The target is a bacterial inorganic pyrophosphatase domain-containing protein.

Target sequence: MNDYNEEFWDALDELVKTSEIVVDRPKGSIHPRFPDFIYRLDYGYLRGTSSMDGAGIDVWVGSGKKTVDAIMCIVDLMKRDSEIKILIGCTEEEKMEVYKTHNETQYMKGVLIRR

Starting nanobody, numbered sequentially along the chain: QVQLVESGGGLVQPGGSLRLSCVASGFSVSSGPLINVGWFRQAPGKEREGLSRISGSSSGTTSYSDSVKGRFTISRDNAKNTVYLQMNSLKPEDTAVYYCARVLVNPFSGEEVDYWGQGTQVTVSS

The predicted pose of the binder on its target:
């Protein structure tokens, strides 16, 4: 079925392939300002890309083979923005942890879109 | 509806002590690490200043500003859904309206107060 989904995922593959994955919040690390928050997966960004705040596009990196597996589409009512976060190498359990993390408050909501 | 109601303010002499209470309704003070309760104050002619906060996590992690560290203690009673601020060694500089607030923590976007109490006056004067 050619409904542009395949082309979208191919474009994400290309973006990730031509970018450096930088993990600046390793799994198990504590948020620098909120010590009760522990990153449940490796979290970081794609160097050389841009998001709404001018930093690179955020990524969650799981324990599996480093392939693009899903995205989170997020609305952030505190920042009044929306963005995607790319899930790379995430098992199903890891995808659900990311989903929960981005839906814990009324001020951030996300939709998980699997490849 | 979320509400925060402060009590325990009043007039006290320098060096004295006072305990403020913040009774929460419409949410639990122990509802997880992303919902905190904080104490703030505003002195006449000054901007509102954050003093202390306590996490809703089971551990109840606390933090303090440098201006009150060592003199003020925040604590939480889950059964009464109440947060306290014990203020010791009070100084005239501590004179202010004290506010309890719900602080939403979003590790990806920062923090925001979404509900304020109405405030309680503390006056430190001989």
């Amino acid at each position: 079925m050619n409904d542009y989904n395949e082309e979208f995922w191919d474009a994400l593959d290309e973006l990730v392939k031509t970018s450096e994955i930088v993990v600046d919040r390793p799994k198990g690390s504590i948020h620098p300002r909120f010590p009760d928050f522990i990153y449940r997966l490796d979290y970081g960004y794609l160097r050389g890309t841009s998001s709404m705040d001018g930093a690179g596009i955020d990524v969650w990196v799981g324990s599996g083979k480093k392939t693009v597996d899903a995205i989170m589409c997020i609305v952030d009512l505190m920042k009044r923005d929306s963005e995607i976060k790319i899930l790379i190498g995430c098992t199903e359990e890891e995808k659900m942890e990311v989903y929960k993390t981005h839906n814990e408050t009324q001020y951030m909501k996300g939709v998980l879109i699997r490849r | 509806q979320v509400q925060l109601v402060e009590s325990g303010g009043g007039l006290v002499q320098p060096g004295g002590s006072l305990r403020l209470s913040c009774v929460a309704s419409g949410f639990s003070v122990s509802s997880g690490p992303l919902i905190n309760v904080g104490w703030f104050r505003q002195a006449p002619g000054k901007e509102r200043e954050g003093l202390s906060r306590i996490s809703g996590s089971s551990s109840g992690t606390t933090s303090y500003s440098d201006s009150v560290k060592g003199r003020f203690t925040i604590s939480r009673d889950n059964a009464k859904n109440t947060v306290y601020l014990q203020m010791n060694s009070l100084k005239p500089e501590d004179t202010a309206v004290y506010y309890c607030a719900r602080v939403l923590v979003n590790p990806f976007s920062g923090e925001e107060v979404d509900y304020w109490g109405q405030g309680t006056q503390v006056t430190v004067s001989s």

All structures and binding outcomes here are computed predictions, and none has been measured.

## Variant 1

Q: Binder F108, in CDR3, nestles among target F37, Y43, W60, T101, H102 and M108. What does F108L do?

A: The modelled interaction gets weaker, so F108 stays. No reliable pose emerges, but leucine is probably too small to replace a ring in this largely aromatic pocket.

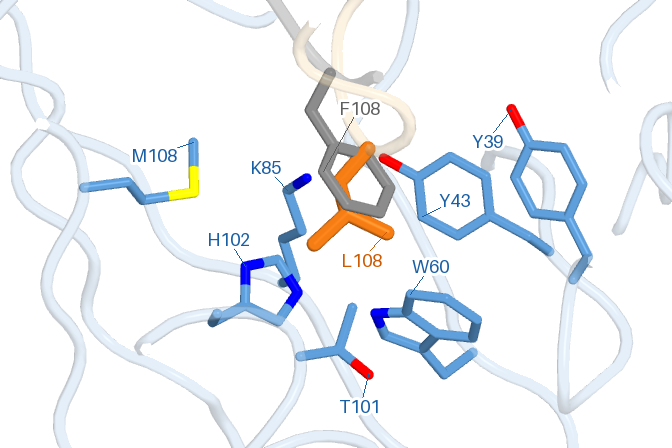
F108L beside target Y43, W60, H102 and M108, with the old side chain gray, the new one orange and target residues blue. In every panel, a dashed line is a polar contact in that particular model; only those that persist from model to model count as bonds in the text.

## Variant 2

Q: Binder T61, in CDR2, touches target P35 and hydrogen-bonds to D36, while CDR3's R102 grazes target Q106. How does T61V + R102K fare?

A: Predicted binding is about the same, and neither change is kept. V61 rests against target P35 and D36, and K102 makes no lasting contact. The threonine's hydrogen bond appears dispensable.

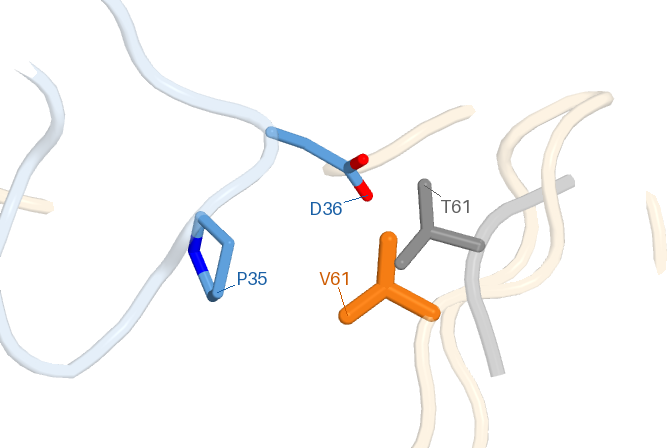
T61V beside target P35 and D36.

## Variant 3

Q: In CDR3, N106 lies against target M78, and S109 hydrogen-bonds to target D76 and touches K79. What follows from N106I + S109D?

A: The pair is predicted to destabilize the complex greatly and is dropped. The binder cannot be placed with confidence. D109 may be repelled by target D76, though either change could be responsible.

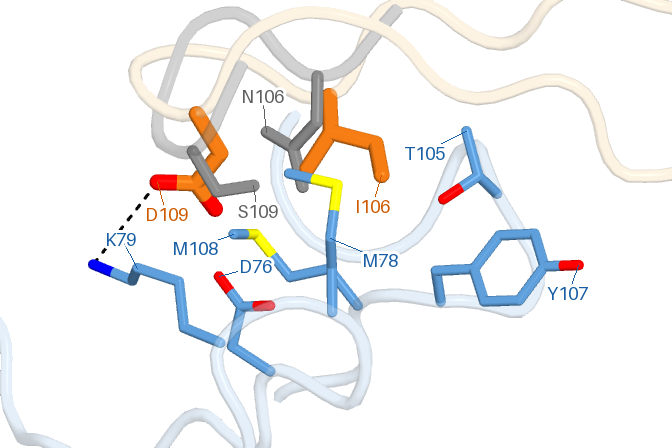
N106I + S109D near target D76, M78 and K79.

## Variant 4

Q: CDR2's S57 hydrogen-bonds to target D36, and CDR3's E112 leans on target M78. What about S57D + E112S?

A: This variant is predicted to bind worse and is set aside. Its pose is uncertain, but D57 could bring a like charge toward target D36, and the short S112 could leave target M78 less covered.

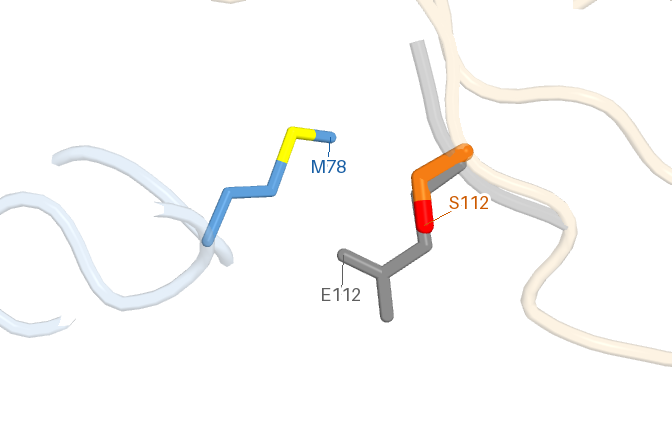
E112S beside target M78, with the variant laid onto the earlier design's pose.

## Variant 5

Q: Binder S57 and S109 hydrogen-bond to target D36 and D76, respectively. What is the effect of S57Y + S109G?

A: The modelled interaction weakens, and the start remains the best design so far. Without a dependable pose, crowding by tyrosine and loss of the hydroxyl at binder position 109 are both plausible causes.

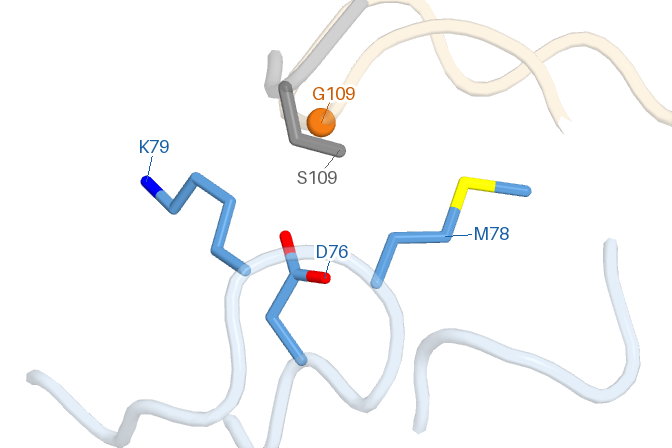
S109G near target D76, M78 and K79.

## Variant 6

Q: CDR3's L104 contacts target Y107. What happens with its isomer, in L104I?

A: The change is predicted to stabilize the complex and is carried forward. I104 reaches target M78 and T105 as well as Y107, suggesting that branching nearer the backbone suits this patch. Elsewhere, binder N106 gains a hydrogen bond to target D76 and binder S57 settles against target D36, while binder F108 loses target F37.

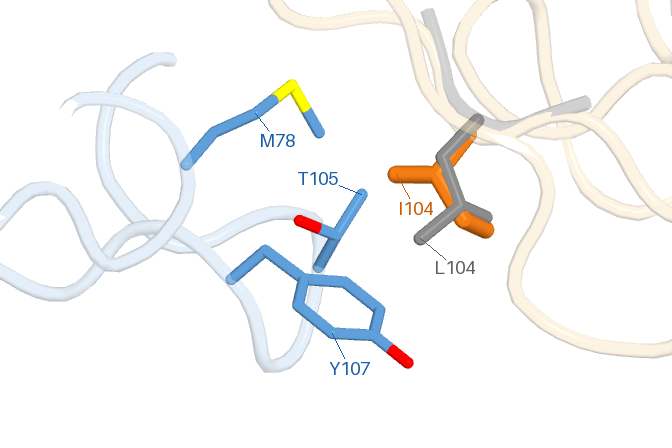
L104I among target M78, T105 and Y107.

## Variant 7

Q: CDR1's P33 rests on target D36, and CDR3's G110 skims target R33, F34 and M78. How does P33F + G110E compare?

A: It is predicted to bind worse than the best design so far and is dropped. F33 touches target D36 and F37, but E110 only brushes target M78, and binder S109 loses its hydrogen bond to target D76. Replacing the glycine may disturb the loop.

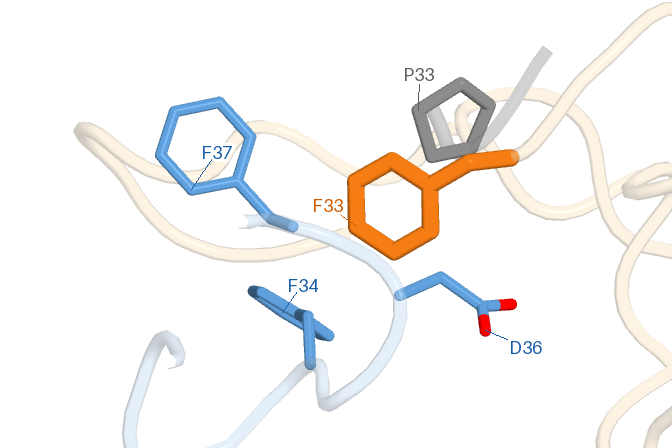
P33F near target F34, D36 and F37.

## Variant 8

Q: Binder E112 touches target M78, while D114, also in CDR3, lies against target Y107 and hydrogen-bonds to it. What does E112V + D114L do?

A: The modelled interaction gets weaker, so neither is kept. V112 still meets target M78, but L114 hardly reaches target Y107. Among other shifts, binder I104 loses target T105 and binder N106 loses its bond to target D76. Losing the D114 hydrogen bond may contribute, though it is not tested alone.

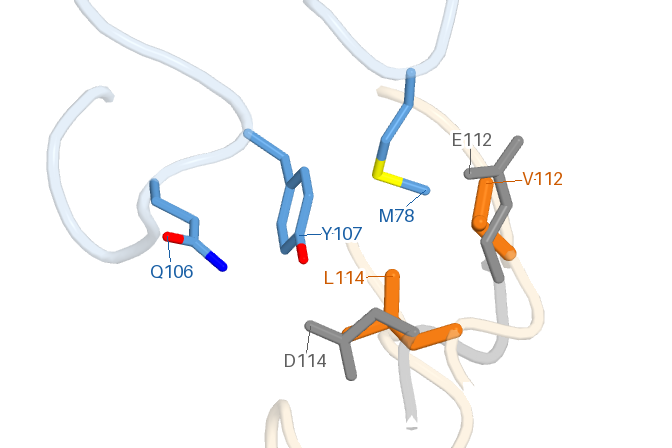
E112V + D114L near target M78, Q106 and Y107.

## Variant 9

Q: CDR2's R53 and CDR3's G110 both lightly touch target R33 and F34, and the glycine also grazes target M78. What comes of R53G + G110P?

A: Predicted binding is far worse, and the pair is discarded. No trustworthy pose results, and such faint contacts do not explain the loss. Proline may distort CDR3, or the arginine may support the binder's own loops.

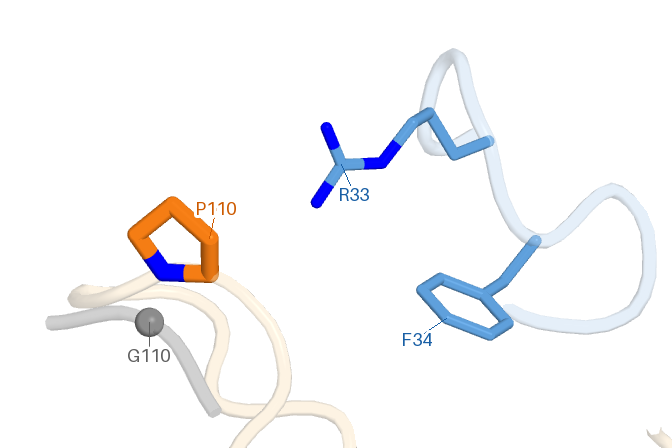
G110P beside target R33 and F34.

## Variant 10

Q: Binder I104 sits against target M78, T105 and Y107. What does shortening it with I104V do?

A: The modelled interaction is essentially unchanged, and I104 stays. Valine meets the same residues, which supports the idea that the branch point matters more than length.

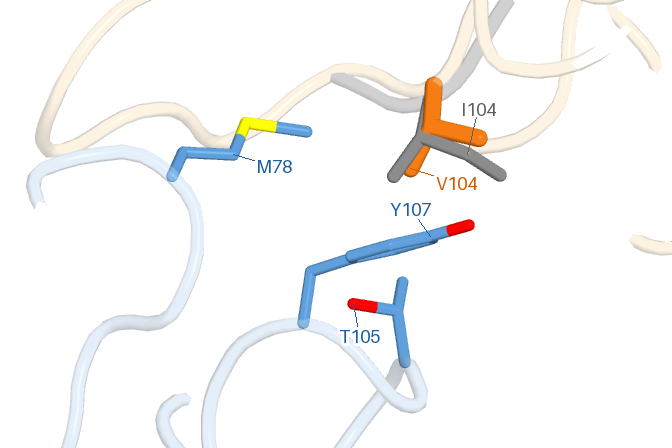
I104V among target M78, T105 and Y107.

## Variant 11

Q: Binder S57 touches and hydrogen-bonds to target D36. CDR3's P107 lies against target H31 and F37, its backbone hydrogen-bonded to that histidine. How does S57F + P107T fare?

A: It is predicted to destabilize the complex severely and is not kept. The pose is unresolved. Phenylalanine cannot make serine's hydrogen bond, and threonine may loosen a turn that proline holds in shape.

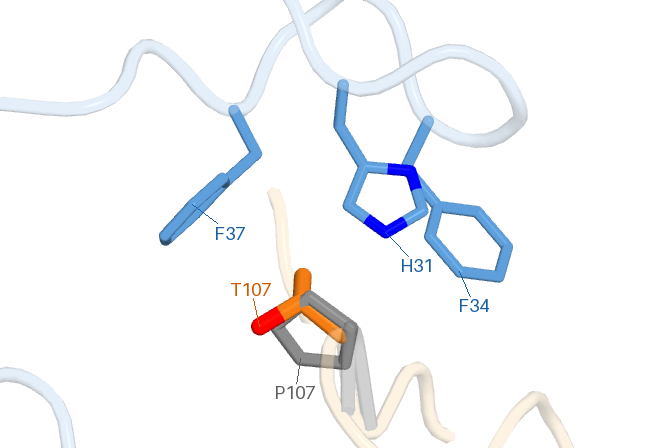
P107T near target H31, F34 and F37.

## Variant 12

Q: CDR2's S55 hydrogen-bonds to target D36. What happens when S55K offers that acid a positive charge?

A: The variant is predicted to bind far worse, so S55 stays. There is no reliable pose to inspect, but lysine is probably too long for a site that fits a small hydroxyl.

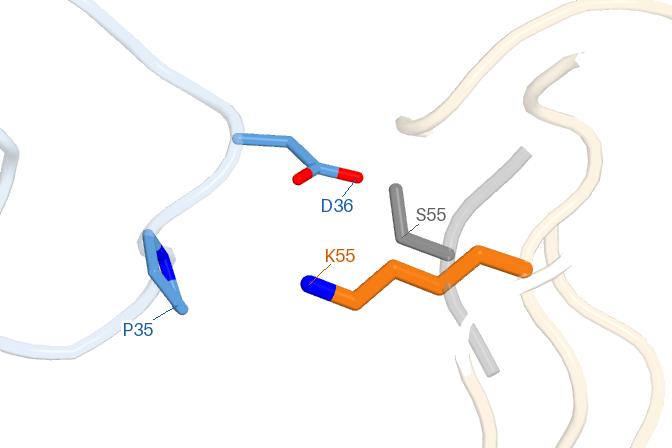
S55K beside target P35 and D36.

## Variant 13

Q: In CDR3, V105 touches target F34, and E112 touches target M78. What is the result of V105I + E112L?

A: The modelled interaction gets stronger, making this the best design so far. I105 stays on target F34, while L112 spans target M78 and Y107. Leucine may suit this greasy surface better than glutamate and reach farther than valine, but the two changes cannot be credited separately.

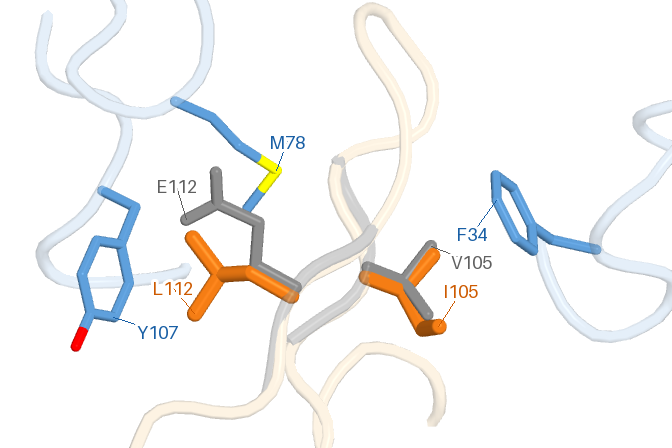
V105I + E112L near target F34, M78 and Y107.

## Variant 14

Q: CDR1's G32 has no stable target contact, and CDR3's E111 forms a salt bridge with target R33. What does G32N + E111I do?

A: The pair is predicted to stabilize the complex, and both changes are kept. N32 hydrogen-bonds to the backbone of target E104, and I111 lies against target F34. Together these contacts seem to outweigh the lost salt bridge.

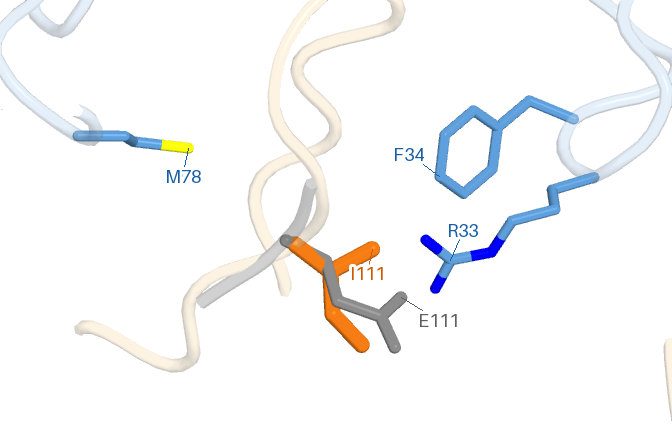
E111I near target R33, F34 and M78.

## Variant 15

Q: Binder S55 and T61 both hydrogen-bond to target D36. How does S55K + T61K compare with the best design so far?

A: The modelled interaction becomes much weaker, and the pair is dropped. K55 presses against target D36 and forms a salt bridge, while K61 scarcely reaches it. Since S55K also fares badly alone, charge pairing probably cannot replace serine's close fit.

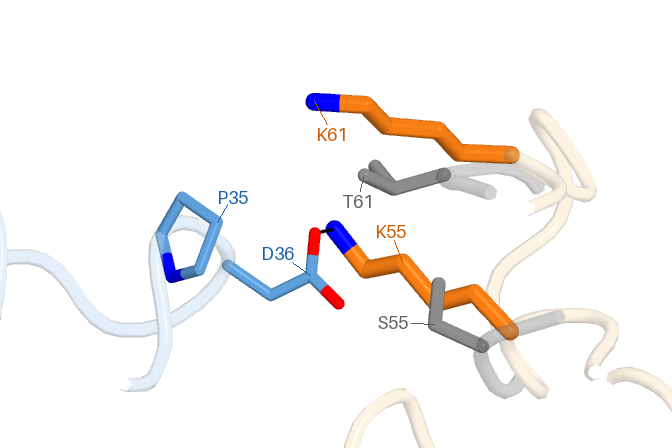
S55K + T61K beside target P35 and D36.

## What the predictions favor

The best design overall carries G32N + L104I + V105I + E111I + E112L and is predicted to bind far better than the start, with a confidently modelled interface.

Final sequence: QVQLVESGGGLVQPGGSLRLSCVASGFSVSSNPLINVGWFRQAPGKEREGLSRISGSSSGTTSYSDSVKGRFTISRDNAKNTVYLQMNSLKPEDTAVYYCARVIINPFSGILVDYWGQGTQVTVSS

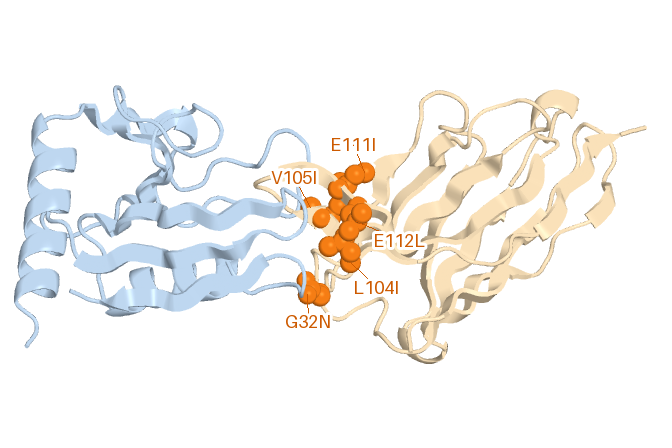
The whole final complex, with the target pale blue, the binder pale orange and side chains that differ from the start as orange spheres.

The predictions favor a largely hydrophobic CDR3. Binder F108 supplies an aromatic ring for the pocket around target Y43 and W60, with binder P107 beside it. Binder position 104 suits isoleucine or valine against target M78, T105 and Y107. Binder I105 and I111 cover target F34, and binder L112 covers target M78 and Y107, although each arrives as part of a pair.

Around this core, they favor short polar side chains. Binder S55, S57 and T61 hydrogen-bond to target D36, with valine apparently tolerated at 61. Binder N32, N106 and D114 bond to the target's E104 backbone, D76 and Y107, respectively.

The clearest things to avoid in the binder are lysine at 55 and leucine at 108, each predicted to weaken binding on its own. Paired changes argue, less directly, against bulky or acidic residues at 57 and against replacing P107, S109, G110 or D114.